Interviewer: The target is an S-protein homolog from Hibiscus syriacus.

Target sequence: MNPWAIRWVWLLSVTLVLAAGRSVFWDTNVEVIIYNDLEDKKDLTIHCKSKDDDLGVRVLSYKEYYDFQFKPHLFGRTLFFCRVTWNGKSHWFDVYRGDRDNGCYESDICVWNVRQNGPCTEILDVCYPWDT

Starting minibinder: ERRYTLEEAVEEMRRDLAADPTLSEAQRAYKLRRFEKLVAAKAEALGIDSLTEDQLRRLMVIARRARR

A model of the two together, with the target as the first chain:
Amino acid sequence: MNPWAIRWVWLLSVTLVLAAGRSVFWDTNVEVIIYNDLEDKKDLTIHCKSKDDDLGVRVLSYKEYYDFQFKPHLFGRTLFFCRVTWNGKSHWFDVYRGDRDNGCYESDICVWNVRQNGPCTEILDVCYPWDT
Amino acid sequence: ERRYTLEEAVEEMRRDLAADPTLSEAQRAYKLRRFEKLVAAKAEALGIDSLTEDQLRRLMVIARRARR
Repeated sequence: MNPWAIRWVWLLSVTLVLAAGRSVFWDTNVEVIIYNDLEDKKDLTIHCKSKDDDLGVRVLSYKEYYDFQFKPHLFGRTLFFCRVTWNGKSHWFDVYRGDRDNGCYESDICVWNVRQNGPCTEILDVCYPWDT
Repeated sequence: ERRYTLEEAVEEMRRDLAADPTLSEAQRAYKLRRFEKLVAAKAEALGIDSLTEDQLRRLMVIARRARR
């Protein structure tokens, strides 16, 4: 179903920018942003890695964020995963998967809000409960 | 609850950026484009044509938090 005419004007504006940038997909960086959005406002320790890179450990105060950028591989093999720790508990989640995230819904900006029950995507407004 | 059309949301961001004297013109343009990308992606993904106040403020924060 096509959106409203006003929505098409906005999509066309974004499409024109994407045409300039997206036509060279391999040169476009994807930015991942991860917020500490814990309801109890505790510090969040986060450690993100890929197969080839260890991005190091960070401690985030409530509402602070950690971000990184990367160029997606041509064949969609990029995987970043993070371990988060607070209150003595640790959890893992895939923060970026080339087969799932498509440059995070084509915005080149992937935003996660880490909450006590699981990480939530800002764009999709969907939460993924931890498996513990 | 107040809702903002996508046009109203972009104007709110534009006003917010203009009100900050610490930003250069280039920084304002960059942050506005980030905001527009985030709004477009969220609107398309959720099939919505307006944002709540809370959605608007969260995306404004994210857009301003660029490294530049």

All structures and outcomes here are predicted, and none rests on measurement.

Would you keep the A41I+V61P variant or drop it?

Designer: Drop it; predicted binding suffers. The binder shifts, and position 41 on helix 2 trades target I123 for S107. Position 61 makes no steady contact either way, but proline may disturb helix 3, so either replacement could be responsible.

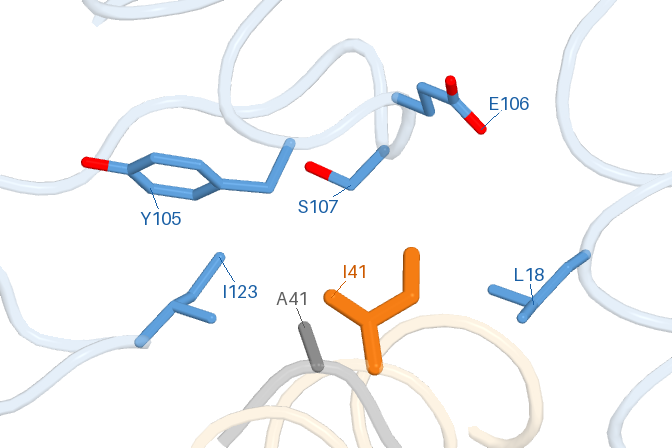
A41I near target Y105, S107 and I123, with the old side chain gray, the new one orange and target residues blue. Dashes in these pictures mark polar contacts in a single prediction; some don't hold up in repeat predictions, and the text doesn't count them.

Interviewer: Would I62V+R67F be considered an affinity-maturing change?

Designer: No, it erodes predicted affinity. The shorter V62 keeps target V111 but loses Y35 and E122. In the binder's tail, phenylalanine cannot reproduce R67's salt bridge with target D67. The pose moves, and binder R34 switches from target E31 to D108.

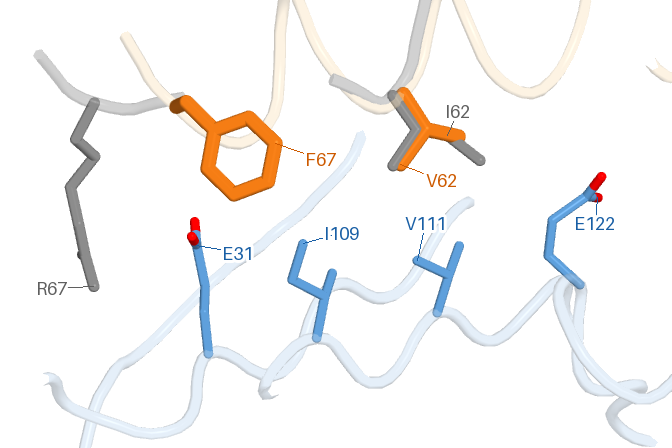
I62V+R67F with target E31, I109, V111 and E122, the old binder overlaid on the new pose.

Interviewer: Can L38K+R58W out-bind the reference, our best design so far?

Designer: No, it is predicted to fall far short, with no reliable placement on the target. L38 normally rests against target I109, while R58 pairs with target E122. Putting charge at a hydrophobic contact and removing a salt bridge could both hurt.

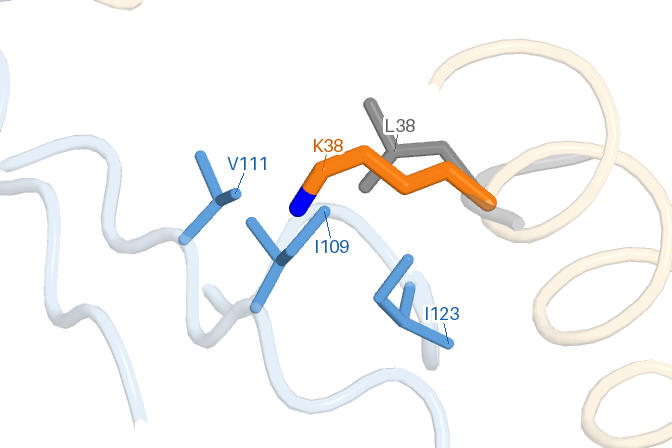
L38K overlaid on the earlier pose, near target I109, V111 and I123.

Interviewer: Does K37Y+R58L weaken the interaction?

Designer: Yes, severely in the prediction, which finds no convincing complex. K37 only grazes target S107 and D108, and leucine at 58 cannot bridge to target E122. Both replacements remove positive charge facing acidic residues, a possible explanation.

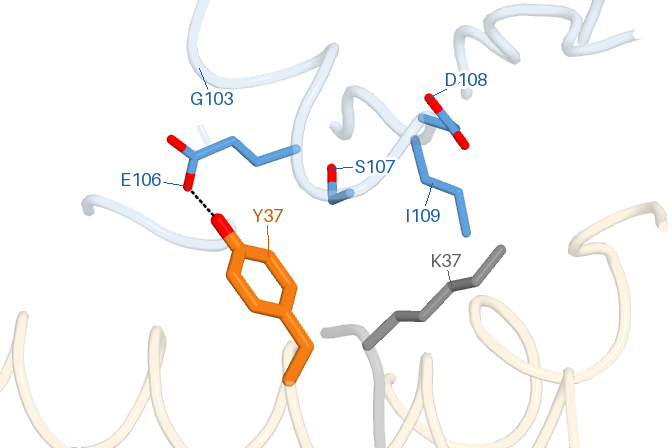
K37Y near target S107, D108 and I109.

Interviewer: Will L6F+R65F let the binder engage more strongly?

Designer: No, about as strongly by prediction, though the pose changes. Position 6 on helix 1 loses target W10, and F65 keeps the backbone hydrogen bond to target Y65 without packing against it. Those lost contacts seem dispensable here, and the starting design remains the reference.

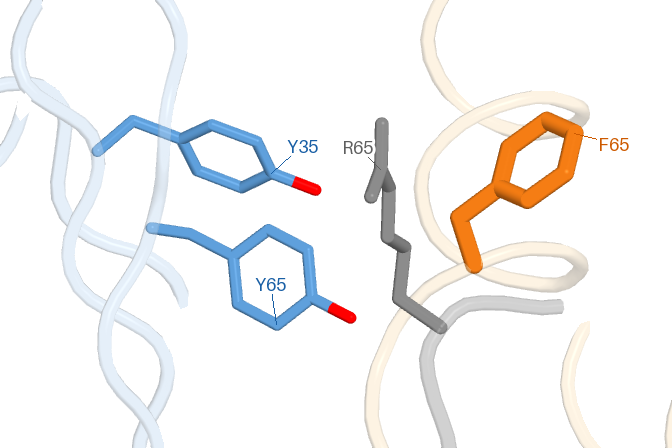
R65F beside target Y35 and Y65.

Interviewer: Would you keep R65H+A66G?

Designer: Keep it; predicted binding improves greatly, making this the reference. H65 still packs against target Y65 and now hydrogen-bonds to target Y35. G66, previously an unengaged alanine, takes over the backbone bond to target Y65, perhaps because glycine lets the tail bend more freely. The binder resettles, with E44 and A45 meeting target Y105 and R58 lying against target Y35. Neither replacement can claim the gain alone.

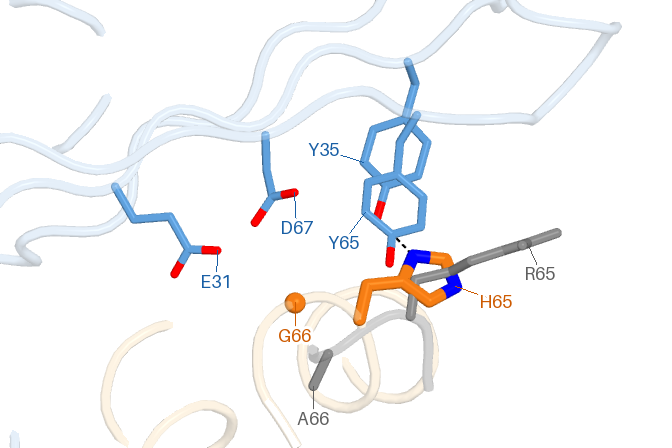
R65H+A66G with target E31, Y35, Y65 and D67.

Interviewer: Does the A41S+E44A trial mature affinity?

Designer: No, computed affinity stays flat, so the reference stands. S41 exchanges packing on target I123 for a hydrogen bond to the backbone of target Y105. A44 loses contact with Y105 but removes a negative charge near target E106. Gains and losses may cancel.

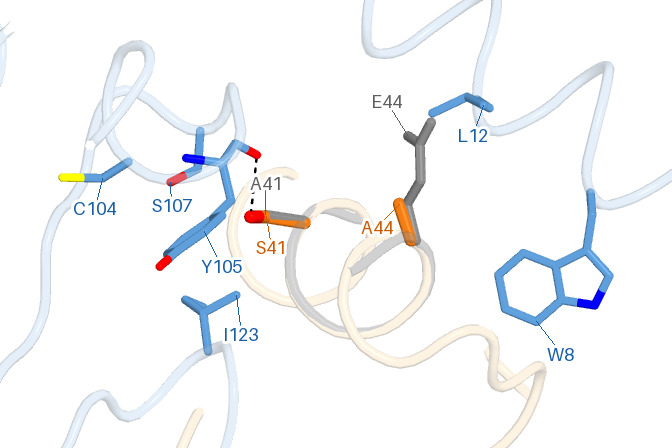
A41S+E44A near target Y105, S107 and I123, the old binder overlaid on the new pose.

Interviewer: Can L38V+L59K out-bind the reference?

Designer: No, it falls far short in the prediction. V38 still meets target I109, and K59 gains a salt bridge to target E122. However, the binder moves, K42 loses its own bridge to E122, and E44 and A45 leave target Y105. A new ion pair can come at the expense of existing ones.

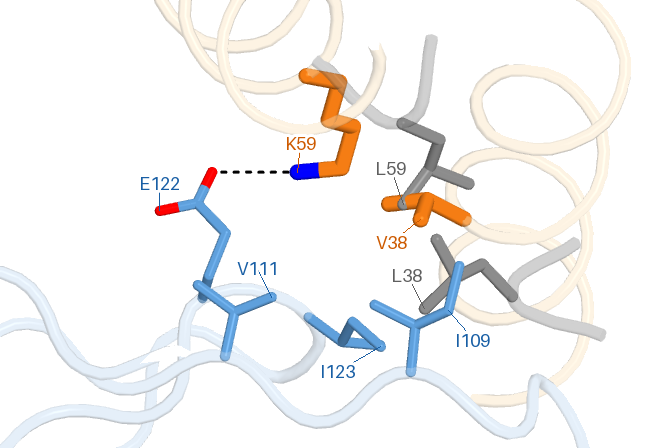
L38V+L59K with target I109, V111, E122 and I123.

Interviewer: Does A45V+H65K weaken the interaction?

Designer: Yes, the modelled interaction is much weaker. V45 adds target I123 to its contacts with Y105 and L124. K65 stays against target Y65 but lacks histidine's hydrogen bond to target Y35, and binder R58 loses target Y35 and N113. I suspect that network matters, though the bulkier valine may contribute.

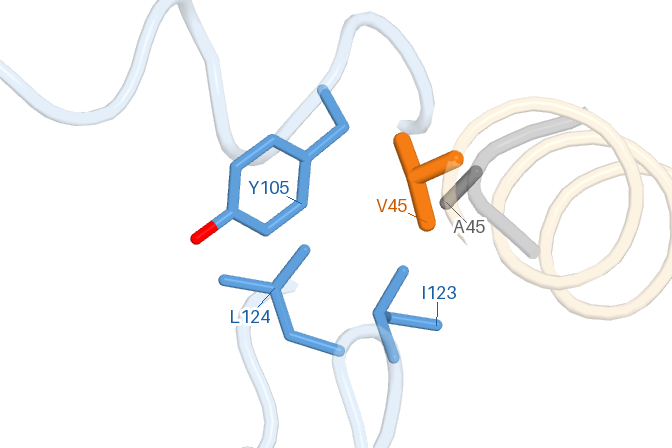
A45V among target Y105, I123 and L124.

Interviewer: Will K37R+A45K make it engage more strongly?

Designer: No, less strongly, according to the prediction. R37 preserves the salt bridge to target D108 and adds S107, while K45 still touches target Y105 and L124. Elsewhere, E44 loses target Y105 and G66 loses its bond to target Y65. The local contacts don't explain the decline.

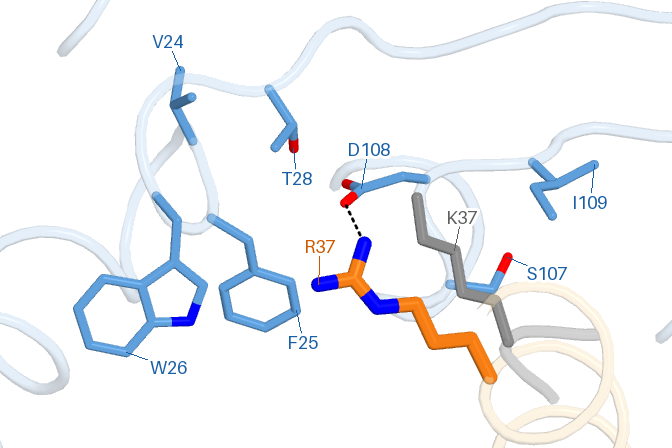
K37R near target S107, D108 and I109.

Interviewer: Keep or drop R34Y+L59G?

Designer: Drop it; predicted binding suffers badly. Y34 gains target Y105 and E106 but gives up arginine's salt bridge to target E31. G59 loses a glancing contact with target E122 and may loosen helix 3. The binder shifts, taking L38 off target I109.

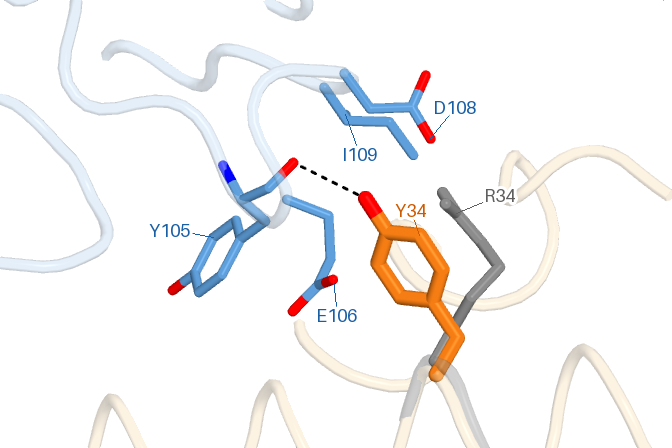
R34Y with target Y105, E106 and I109, the old binder overlaid on the new pose.

Interviewer: Would E7K+K37P count as affinity-maturing?

Designer: No, predicted affinity erodes sharply. Position 7 has no steady target contact before or after. P37 forfeits the bridge to target D108 and probably distorts helix 2, whose R34, L38 and A41 lose target E31, I109 and I123, respectively.

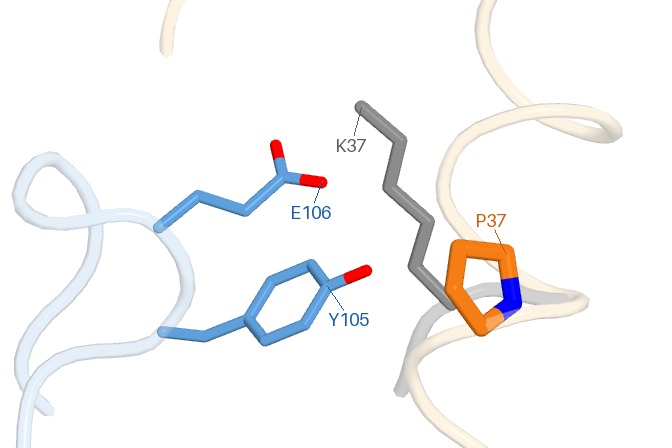
K37P near target Y105 and E106, the old binder overlaid on the new pose.

Interviewer: Can A41V+L59M beat the reference?

Designer: No, it is predicted to fall short. M59 packs more fully against target E122, but V41 leaves target I123 for Y105 and S107, while E44 and A45 lose Y105. With isoleucine earlier accompanying a loss and serine a tie, position 41 may have room only for small residues.

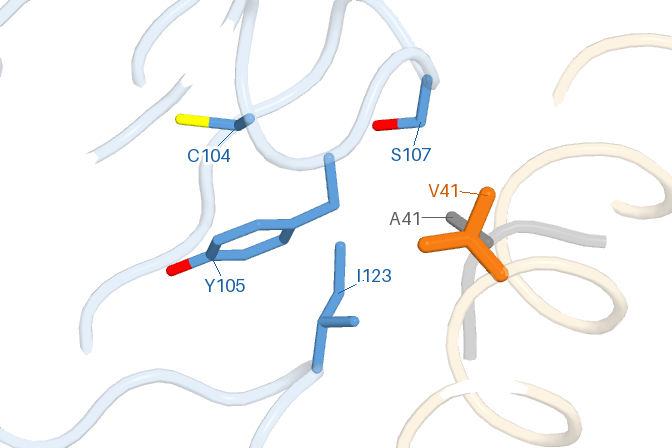
A41V among target Y105, S107 and I123.

Interviewer: Does L38K+R67H weaken the interaction?

Designer: Yes, drastically in the prediction, leaving no dependable binding arrangement. R67 only brushes target Q69 in the reference, whereas L38 packs against target I109. Both trials containing L38K end this way, suggesting that lysine suits this hydrophobic spot poorly, though it never appears alone.

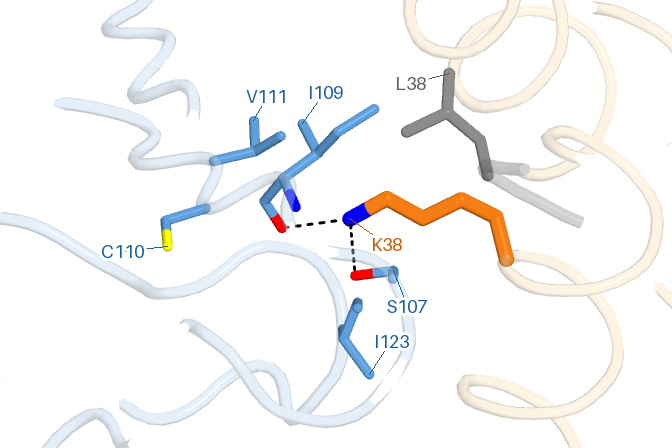
L38K near target I109, V111 and I123.

Interviewer: Will E44K+V61E let it engage more strongly?

Designer: Yes, more strongly by prediction, and it becomes the reference. E44 lay against target Y105, close to the like-charged E106; K44 forms a salt bridge with E106 instead. The gain comes despite A45 losing target Y105 and L46 losing target L124. Position 61 remains without steady contact, so the reversal at 44 is the likelier cause, although it isn't isolated.

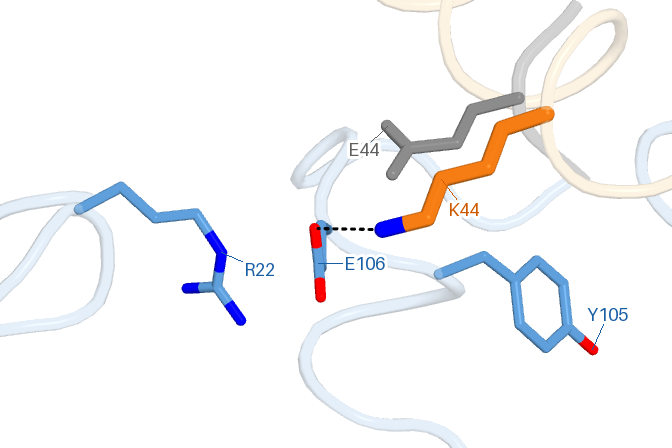
E44K with target R22, Y105 and E106.

Interviewer: Would you keep K37Y+R58Q?

Designer: Drop it; predicted binding suffers heavily, and no trustworthy pose emerges. In the reference, K37 bridges to target D108, while R58 lies on target Y35, hydrogen-bonds to N113 and bridges to E122. Glutamine is polar but shorter and uncharged, and tyrosine cannot supply lysine's charge either.

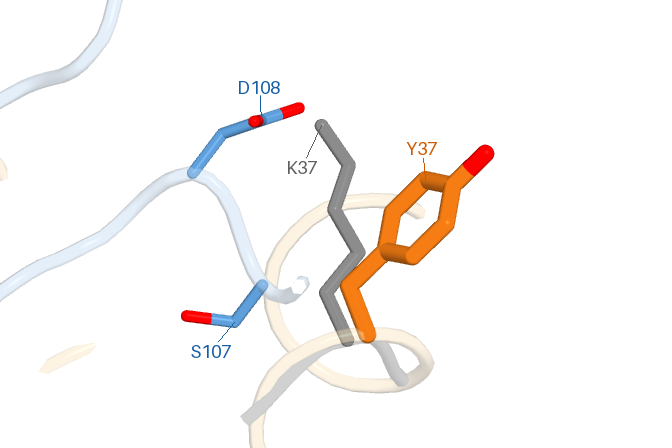
K37Y overlaid on the earlier pose, beside target S107 and D108.

Interviewer: Which design comes out best overall?

Designer: The one carrying R65H+A66G and E44K+V61E. It is predicted to bind far better than the start, with a confidently modelled interface.

Final sequence: ERRYTLEEAVEEMRRDLAADPTLSEAQRAYKLRRFEKLVAAKAKALGIDSLTEDQLRRLMEIARHGRR

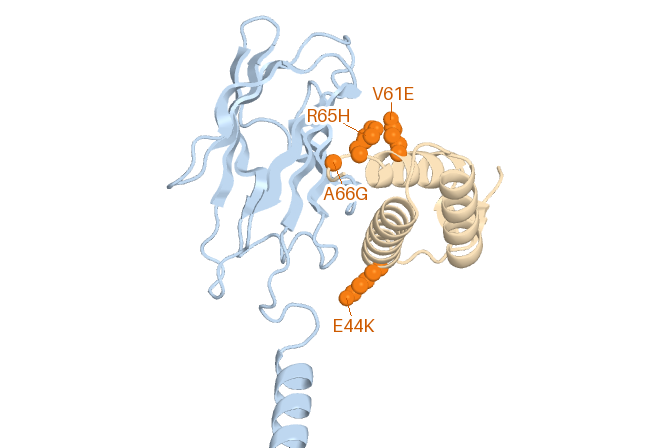
The final complex, with the target pale blue, the binder pale orange and side chains differing from the start as orange spheres.

Interviewer: What does this target want from a binder?

Designer: The predictions favor positive side chains facing its acidic residues: binder R34 to target E31, K37 to D108, K44 to E106, and K42 and R58 to E122. Between these, they favor hydrophobic packing, with binder L38 on target I109, I62 on Y35 and V111, and small residues at 41 and 45 against I123. In the tail, they favor histidine at 65 bonding to target Y35 and glycine at 66 bonding to target Y65, with R67 reaching target E31 and Q69.

Since replacements come in pairs, individual preferences remain inferences. Still, the predictions argue against removing the charges at 34, 37 or 58, putting lysine at 38, adding bulk at 41 or 45, and placing proline in the contacting helices.